Q: How can an antibody grip a site made largely of β-strands, where greasy side chains and backbone groups lie among acids and bases? The target is an SCP2 domain-containing protein from Candidatus Marsarchaeota group 2.

Target: MAVFPSPEWLDNYVEALNSDPEFSRSTKGWVWVILFIVEEDGSKHSPGFLIEIADGVCRGHKYYVDAGSVNSPYRIWGPRQAWLDLIQGRIDPTKALGQGRIHVSANQATLGRFVETAKTLLSCLAAVQSDT

Starting Fv: VH: EVQLVQSGAEVKKPGSSVKVSCKASGGTFRNDYISWVRQAPGQGLEWMGGIIVAFSYTNYAQKFQGRVTITADESTSTAYMELSSLRSEDTAVYYCAREDLISKGKPFFSWGQGTLVTVSS VL: NFMLTQPHSVSESPGKTVTISCTRSSGRINSLLLYWYQQRPGSAPTTVIYRGTNRLSGVPDRFSGSIDSSSNSASLTISGLKTEDEADYYCQSIYGSLRAKVFGGGTKLTVL

This is the structural model for those sequences.
Amino acid sequence: MAVFPSPEWLDNYVEALNSDPEFSRSTKGWVWVILFIVEEDGSKHSPGFLIEIADGVCRGHKYYVDAGSVNSPYRIWGPRQAWLDLIQGRIDPTKALGQGRIHVSANQATLGRFVETAKTLLSCLAAVQSDT
Amino acid sequence: EVQLVQSGAEVKKPGSSVKVSCKASGGTFRNDYISWVRQAPGQGLEWMGGIIVAFSYTNYAQKFQGRVTITADESTSTAYMELSSLRSEDTAVYYCAREDLISKGKPFFSWGQGTLVTVSS
Amino acid sequence: NFMLTQPHSVSESPGKTVTISCTRSSGRINSLLLYWYQQRPGSAPTTVIYRGTNRLSGVPDRFSGSIDSSSNSASLTISGLKTEDEADYYCQSIYGSLRAKVFGGGTKLTVL
Repeated sequence: MAVFPSPEWLDNYVEALNSDPEFSRSTKGWVWVILFIVEEDGSKHSPGFLIEIADGVCRGHKYYVDAGSVNSPYRIWGPRQAWLDLIQGRIDPTKALGQGRIHVSANQATLGRFVETAKTLLSCLAAVQSDT
Repeated sequence: EVQLVQSGAEVKKPGSSVKVSCKASGGTFRNDYISWVRQAPGQGLEWMGGIIVAFSYTNYAQKFQGRVTITADESTSTAYMELSSLRSEDTAVYYCAREDLISKGKPFFSWGQGTLVTVSS
Repeated sequence: NFMLTQPHSVSESPGKTVTISCTRSSGRINSLLLYWYQQRPGSAPTTVIYRGTNRLSGVPDRFSGSIDSSSNSASLTISGLKTEDEADYYCQSIYGSLRAKVFGGGTKLTVL
């Protein structure tokens, strides 16, 4: 088990993504650079992580203690509790996005495709053994 | 069939800037990663930075942060690297290297011919 | 950050086999992110191996790449050495992302 979020946890998440046939299928033929932000109330900094997907494979990742200044064309963010609920299977990705507990940012031309990709990425969270 | 042609050699004075171009042919430039790598005389390869063309998404080696700017122009299939505040230790051959991020067959990874930049007073 | 360590030089006779090592100092070596380049004197580098074990089109089958997870290293093996193989060889991997490339220091191969 690894603490969520952490560099070790991120290694495990990437391994889970690359082992998931749905992740491979849904991201084949696309390039995605996505910043995940875990918002923490009362904290000066929110941790986060960047993943780089090309052609059905997550080919790079980086953990940030402070994700606030990190530039990325695609973002997924929300309060820590929303992430924990996704990890523990208490809410599904469609509901988390639809209820505004998790937010996405993308350019207008790719927003619809990115929302579908985000649902796939969020669904893999529950497969990761996490110490909260 | 995938080729990269770089601009010609340059002689520069300390404190000036240089901008090297790298024109790509073949492939779908938009879905490429373009790296810039330099090699000082008698030395190894040193990564300077790169760009994911589709997003104009750049990353620079910490050593060059603040001095290097990498751009790409999709309309001309050309990448650029600009290095400012030149010093004599910036004398090197500068290479662009191209990798397709979405392969329609066999992947490619191509190097430009190199551009010698000499910094001398 | 991590380092990739290569022997400074290796030598071997024509017709023999040589192996050039590339050891990653920290973090797991990842075959999907590992590359080998050949650079002959006075020339630009050319790609020999991509993503750990795959030869680029046009590279002779006597060139092969391998990964050893237990030693956290990669190897380039050249069998049936020819004098034309005399060159510098560089391994390269990526620091946590597609963006940050790390090169090994290079290995000068001398053929006899």

A: It has to cover nonpolar surface while finding partners for the polar groups it buries. All complexes here are modeled, so structures and outcomes alike are predictions rather than measurements. Numbering is sequential along each chain. Antibody residues are marked heavy or light, and the rest are the target's.

Q: What does light Gly96→Thr do? This CDR-L3 glycine makes a backbone-to-backbone hydrogen bond with His61.

A: Predicted affinity increases, and this candidate becomes the current lead. Threonine keeps that bond, adds another to His61 and rests against Arg59 and Gly60, probably filling space that glycine leaves empty.

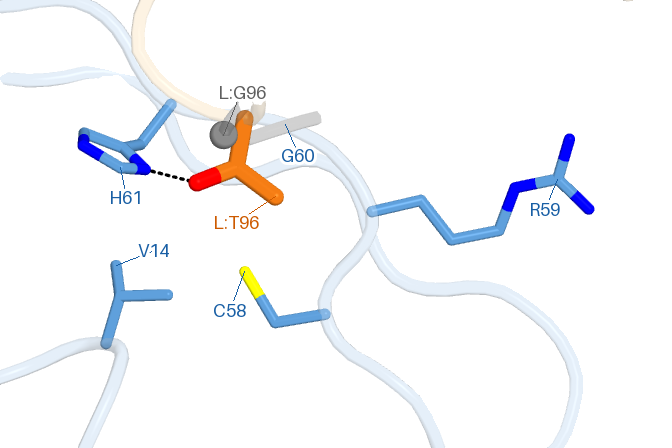
Light Gly96→Thr near Arg59, Gly60 and His61, with the earlier antibody overlaid on the new pose, the old residue gray, the new orange and the target blue. These views use one predicted model apiece and draw its polar contacts as dashes; the text follows the consensus of the predictions, so the two can differ.

Q: And heavy Phe55→Trp + heavy Ile102→Asn? The CDR-H2 phenylalanine lies against Val31, Val33, Pro73 and Tyr74, and the CDR-H3 isoleucine against Gly29 and Val31.

A: The pair is computed to be strongly unfavorable. Tryptophan trades Val31 for Trp32, while asparagine only grazes Gly29 through Val31. Poorer nonpolar coverage of Val31 may be the cause, but neither mutation is isolated.

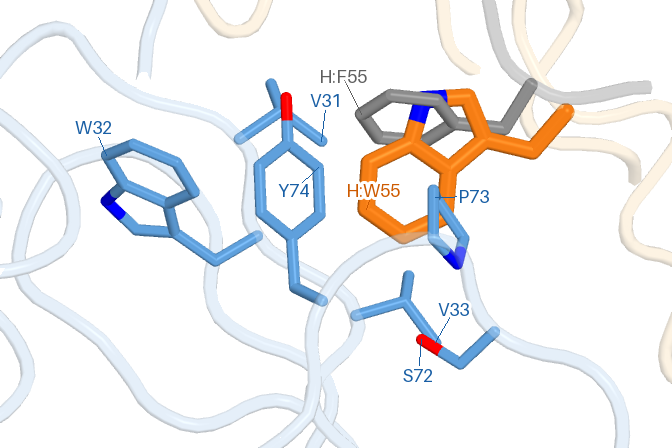
Heavy Phe55→Trp beside Val31, Trp32, Val33, Pro73 and Tyr74.

Q: What about heavy Phe55→Arg + heavy Glu99→Ala + light Leu33→Phe? The original ring covers the Val31 patch, the glutamate forms a salt bridge with Arg59, and the CDR-L1 leucine also touches Arg59.

A: Predicted affinity decreases sharply. No reliable pose emerges, so contacts cannot explain the result. Putting charge on a greasy patch while removing a salt bridge is plausibly costly.

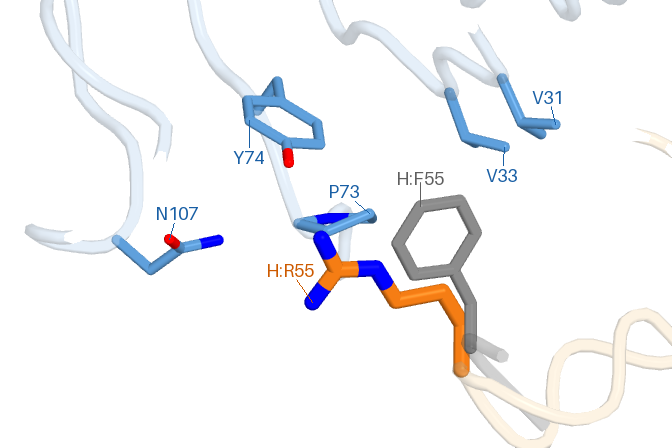
Heavy Phe55→Arg overlaid on the earlier pose, near Val31, Val33, Pro73 and Tyr74.

Q: How does light Arg51→Tyr fare? This CDR-L2 arginine bonds to both the backbone and the carboxylate of Asp55, and sits near Lys28.

A: Predicted binding is essentially unchanged, so the current lead stays. Tyrosine hydrogen-bonds to Asp55. Losing the salt bridge may be offset by relieving repulsion from Lys28.

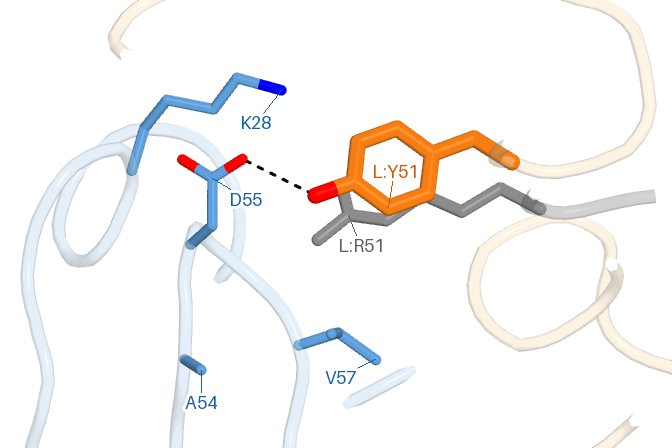
Light Arg51→Tyr with Lys28, Ala54, Asp55 and Val57.

Q: What happens with heavy Ser103→Pro in CDR-H3, where serine hydrogen-bonds to Asp55?

A: It is predicted to improve binding and is carried forward. Proline only brushes Asp55, while heavy Ile102 shifts from Val31 to Trp30. These contacts do not explain the gain, though proline may stiffen the loop in a useful shape.

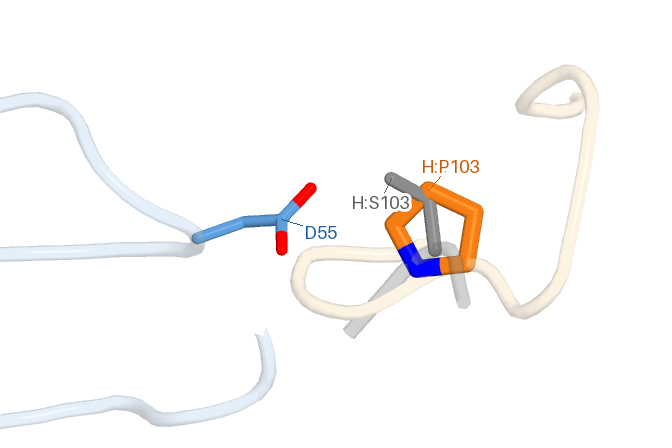
Heavy Ser103→Pro beside Asp55.

Q: And heavy Leu101→Phe + light Arg99→Asn? The leucine touches Val31 and Ala54. The arginine forms a salt bridge with Glu52 and lies along Gly60, His61 and Lys62.

A: This candidate is computed to be unfavorable. Phenylalanine keeps the leucine's contacts and adds Arg59. Asparagine hydrogen-bonds to Glu52 and touches Gly60, but lacks arginine's charge and reach. That seems the likelier cost, although either mutation could contribute.

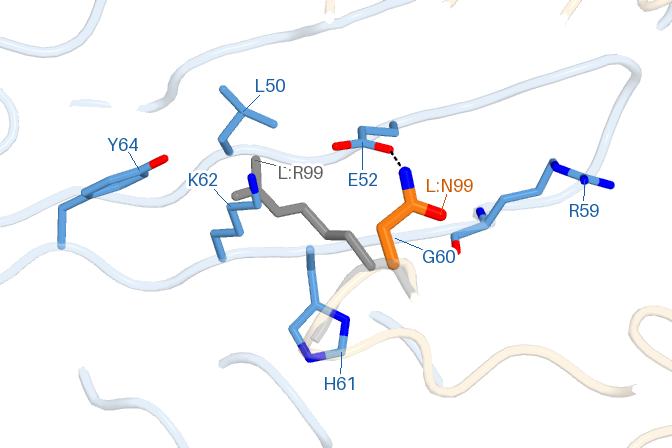
Light Arg99→Asn near Glu52, Gly60, His61 and Lys62.

Q: What of heavy Phe55→Tyr + heavy Phe108→Lys + light Tyr95→Asp? Only the first position, on the Val31 patch, touches the target consistently.

A: Predicted affinity increases, and all three join the current lead. Tyrosine preserves the ring's contacts and adds a hydrogen bond to the Val31 backbone. That is a plausible reason, but the other two, still without lasting target contact, could act indirectly.

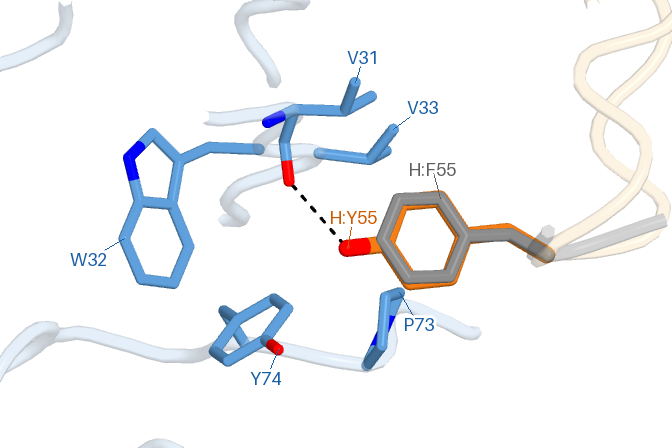
Heavy Phe55→Tyr with Val31, Val33, Pro73 and Tyr74.

Q: How about heavy Tyr55→Pro + heavy Tyr57→Phe + heavy Ile102→Arg? The first tyrosine covers that same patch. The second touches Val33, Leu50 and Glu52, hydrogen-bonding to the glutamate, and the isoleucine meets Gly29 and Trp30.

A: Together they are predicted to impair binding severely. Proline loses the patch, phenylalanine loses Val33 and the Glu52 bond, and arginine settles against Val31. The lost packing and hydrogen bonds probably add up.

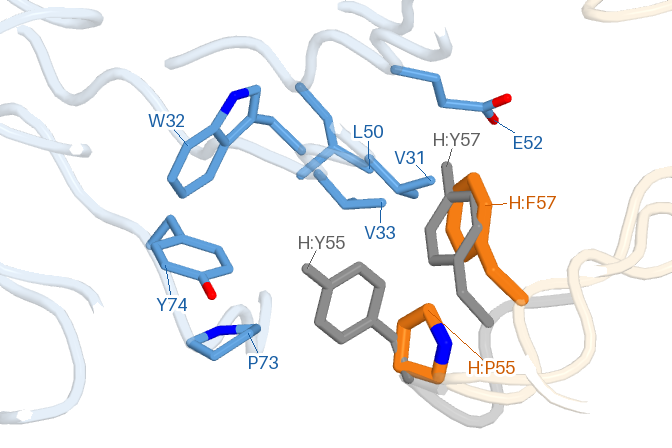
Heavy Tyr55→Pro + heavy Tyr57→Phe near Val31, Val33, Leu50, Glu52 and Pro73.

Q: What does light Thr96→Arg do? The threonine rests on Arg59 and Gly60 and pairs with the His61 backbone.

A: Predicted affinity holds about level, and threonine stays. Arginine keeps those contacts, touches Val14 and forms salt bridges with Asp11 and Glu15 on a helix. The cost of desolvating and ordering a long, charged side chain may cancel the benefit.

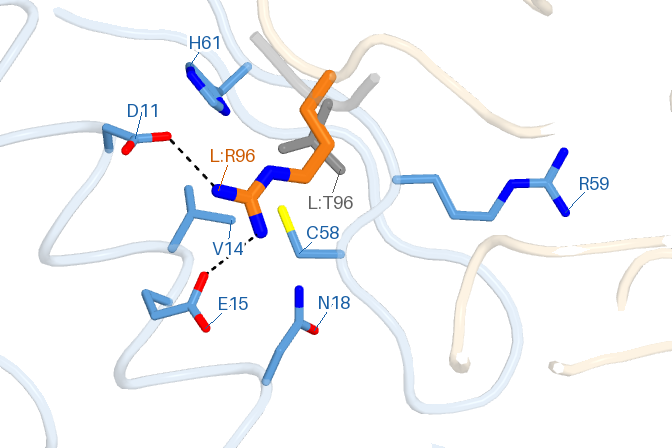
Light Thr96→Arg with Asp11, Val14, Glu15, Arg59 and His61.

Q: And heavy Ala54→Ile + light Ile94→Tyr? The alanine has no lasting target contact, while the CDR-L3 isoleucine leans on Arg59.

A: The pair is computed to be favorable, and both are kept. Light Tyr94 lies against Arg59 and hydrogen-bonds to it, whereas heavy Ile54 just skims Val31. Light Arg51 loses its Asp55 salt bridge but meets Val57. The tyrosine looks the likelier contributor, though it is not tested alone.

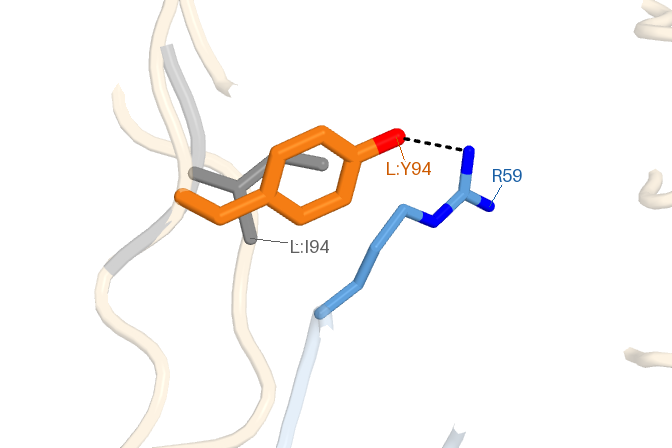
Light Ile94→Tyr beside Arg59.

Q: What about heavy Tyr55→Pro alone? The tyrosine still bonds to the Val31 backbone and covers Val31, Val33, Pro73 and Tyr74.

A: Predicted affinity decreases steeply. Proline makes no sustained contact, and heavy Ile52 also loses Val31. This mutation is enough for a large loss, probably because it uncovers the patch and perhaps reshapes CDR-H2.

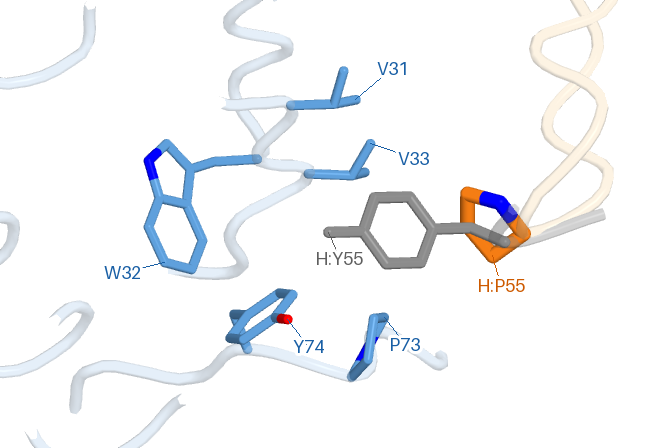
Heavy Tyr55→Pro near Val31, Val33, Pro73 and Tyr74.

Q: How does light Asn30→Ser + light Arg51→Ala fare? The asparagine grazes Asn18. The arginine now hydrogen-bonds to the backbone of Ala54 and Asp55 and rests on Val57.

A: It is computed to be highly unfavorable. Neither replacement engages the target, light Leu32 loses Val57, and light Leu33 loses Arg59. Removing the arginine probably matters more, given its fuller contacts, but the effects are not separated.

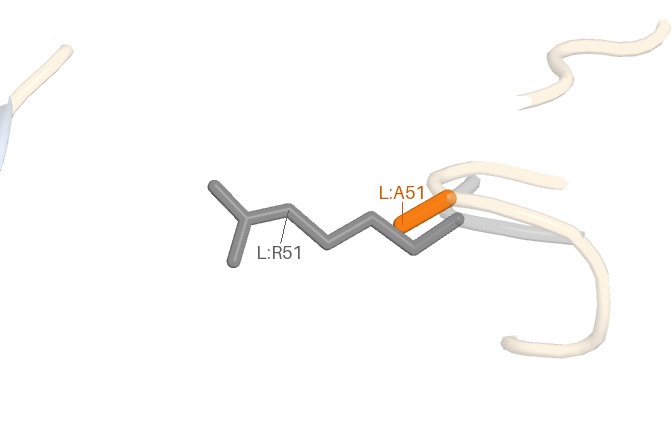
Light Arg51→Ala, with the earlier antibody overlaid on the new pose and no target residue near enough to draw.

Q: And heavy Tyr57→Val + light Ser97→Thr? The tyrosine spans Val33, Leu50 and Glu52, while the serine only brushes Asp11 and His61.

A: This candidate is predicted to impair binding. Valine retains only Val33, and threonine gains a hydrogen bond to Asp11. Losing Leu50 and the Glu52 bond may outweigh that gain.

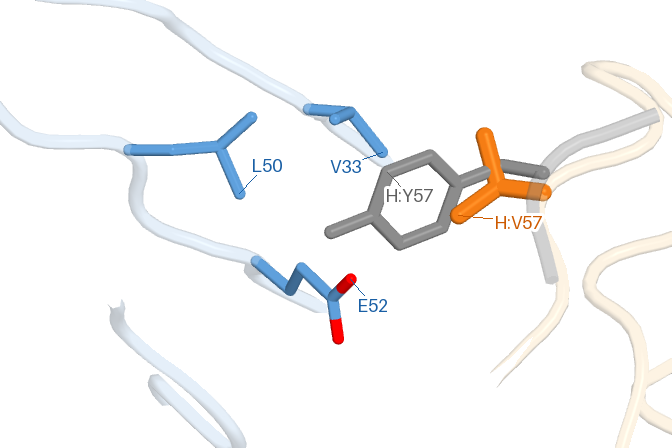
Heavy Tyr57→Val with Val33, Leu50 and Glu52.

Q: What does heavy Tyr57→His do to that same packing and Glu52 hydrogen bond?

A: Predicted binding is about the same, so tyrosine remains. Histidine reproduces both, suggesting that another polar ring can do this job.

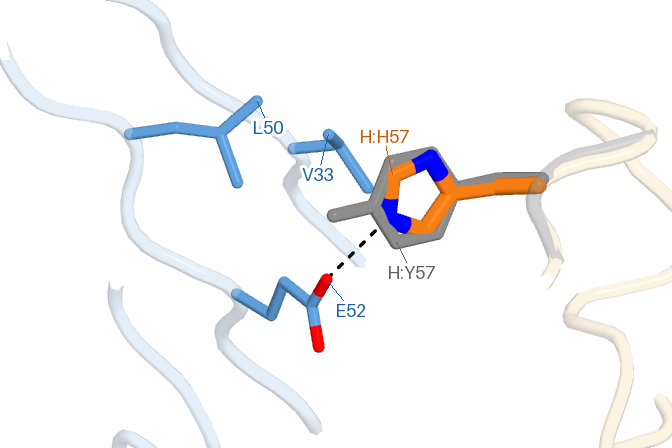
Heavy Tyr57→His with Val33, Leu50 and Glu52.

Q: Which candidate is best overall?

A: The one carrying heavy Ala54→Ile + heavy Phe55→Tyr + heavy Ser103→Pro + heavy Phe108→Lys + light Ile94→Tyr + light Tyr95→Asp + light Gly96→Thr. It is predicted to bind far better than the start, with a confidently modeled interface.

Its sequence: VH: EVQLVQSGAEVKKPGSSVKVSCKASGGTFRNDYISWVRQAPGQGLEWMGGIIVIYSYTNYAQKFQGRVTITADESTSTAYMELSSLRSEDTAVYYCAREDLIPKGKPKFSWGQGTLVTVSS VL: NFMLTQPHSVSESPGKTVTISCTRSSGRINSLLLYWYQQRPGSAPTTVIYRGTNRLSGVPDRFSGSIDSSSNSASLTISGLKTEDEADYYCQSYDTSLRAKVFGGGTKLTVL

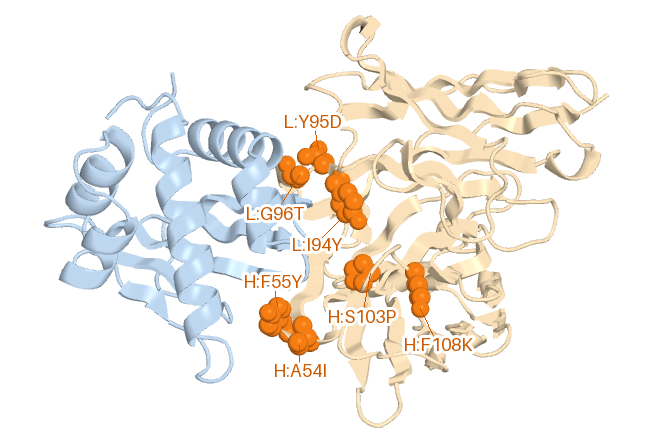
The whole complex, with the target pale blue, the antibody pale orange and side chains that differ from the start as orange spheres.

Q: So what does this target want from a binder?

A: On the nonpolar surface around Val31 and Val33, the predictions favor rings that also hydrogen-bond: tyrosine at heavy 55, reaching the Val31 backbone, and tyrosine or histidine at heavy 57, reaching Glu52. Heavy Leu101 and heavy Ile102 add greasy cover, and proline is preferred to serine at heavy 103.

Along the strand from Arg59 to Lys62, they favor threonine or arginine over glycine at light 96, with its backbone paired to His61. The best candidate surrounds Arg59 with heavy Glu99, light Leu33 and light Tyr94, lays light Arg99 beside Glu52, and offers the Asp55 region a long hydrogen-bond donor at light 51.

They argue against proline at heavy 55 and, less directly because other mutations come along, against tryptophan or arginine there and short side chains at heavy 57, light 51 and light 99. Reaching for extra salt bridges on the helix brings no clear predicted gain.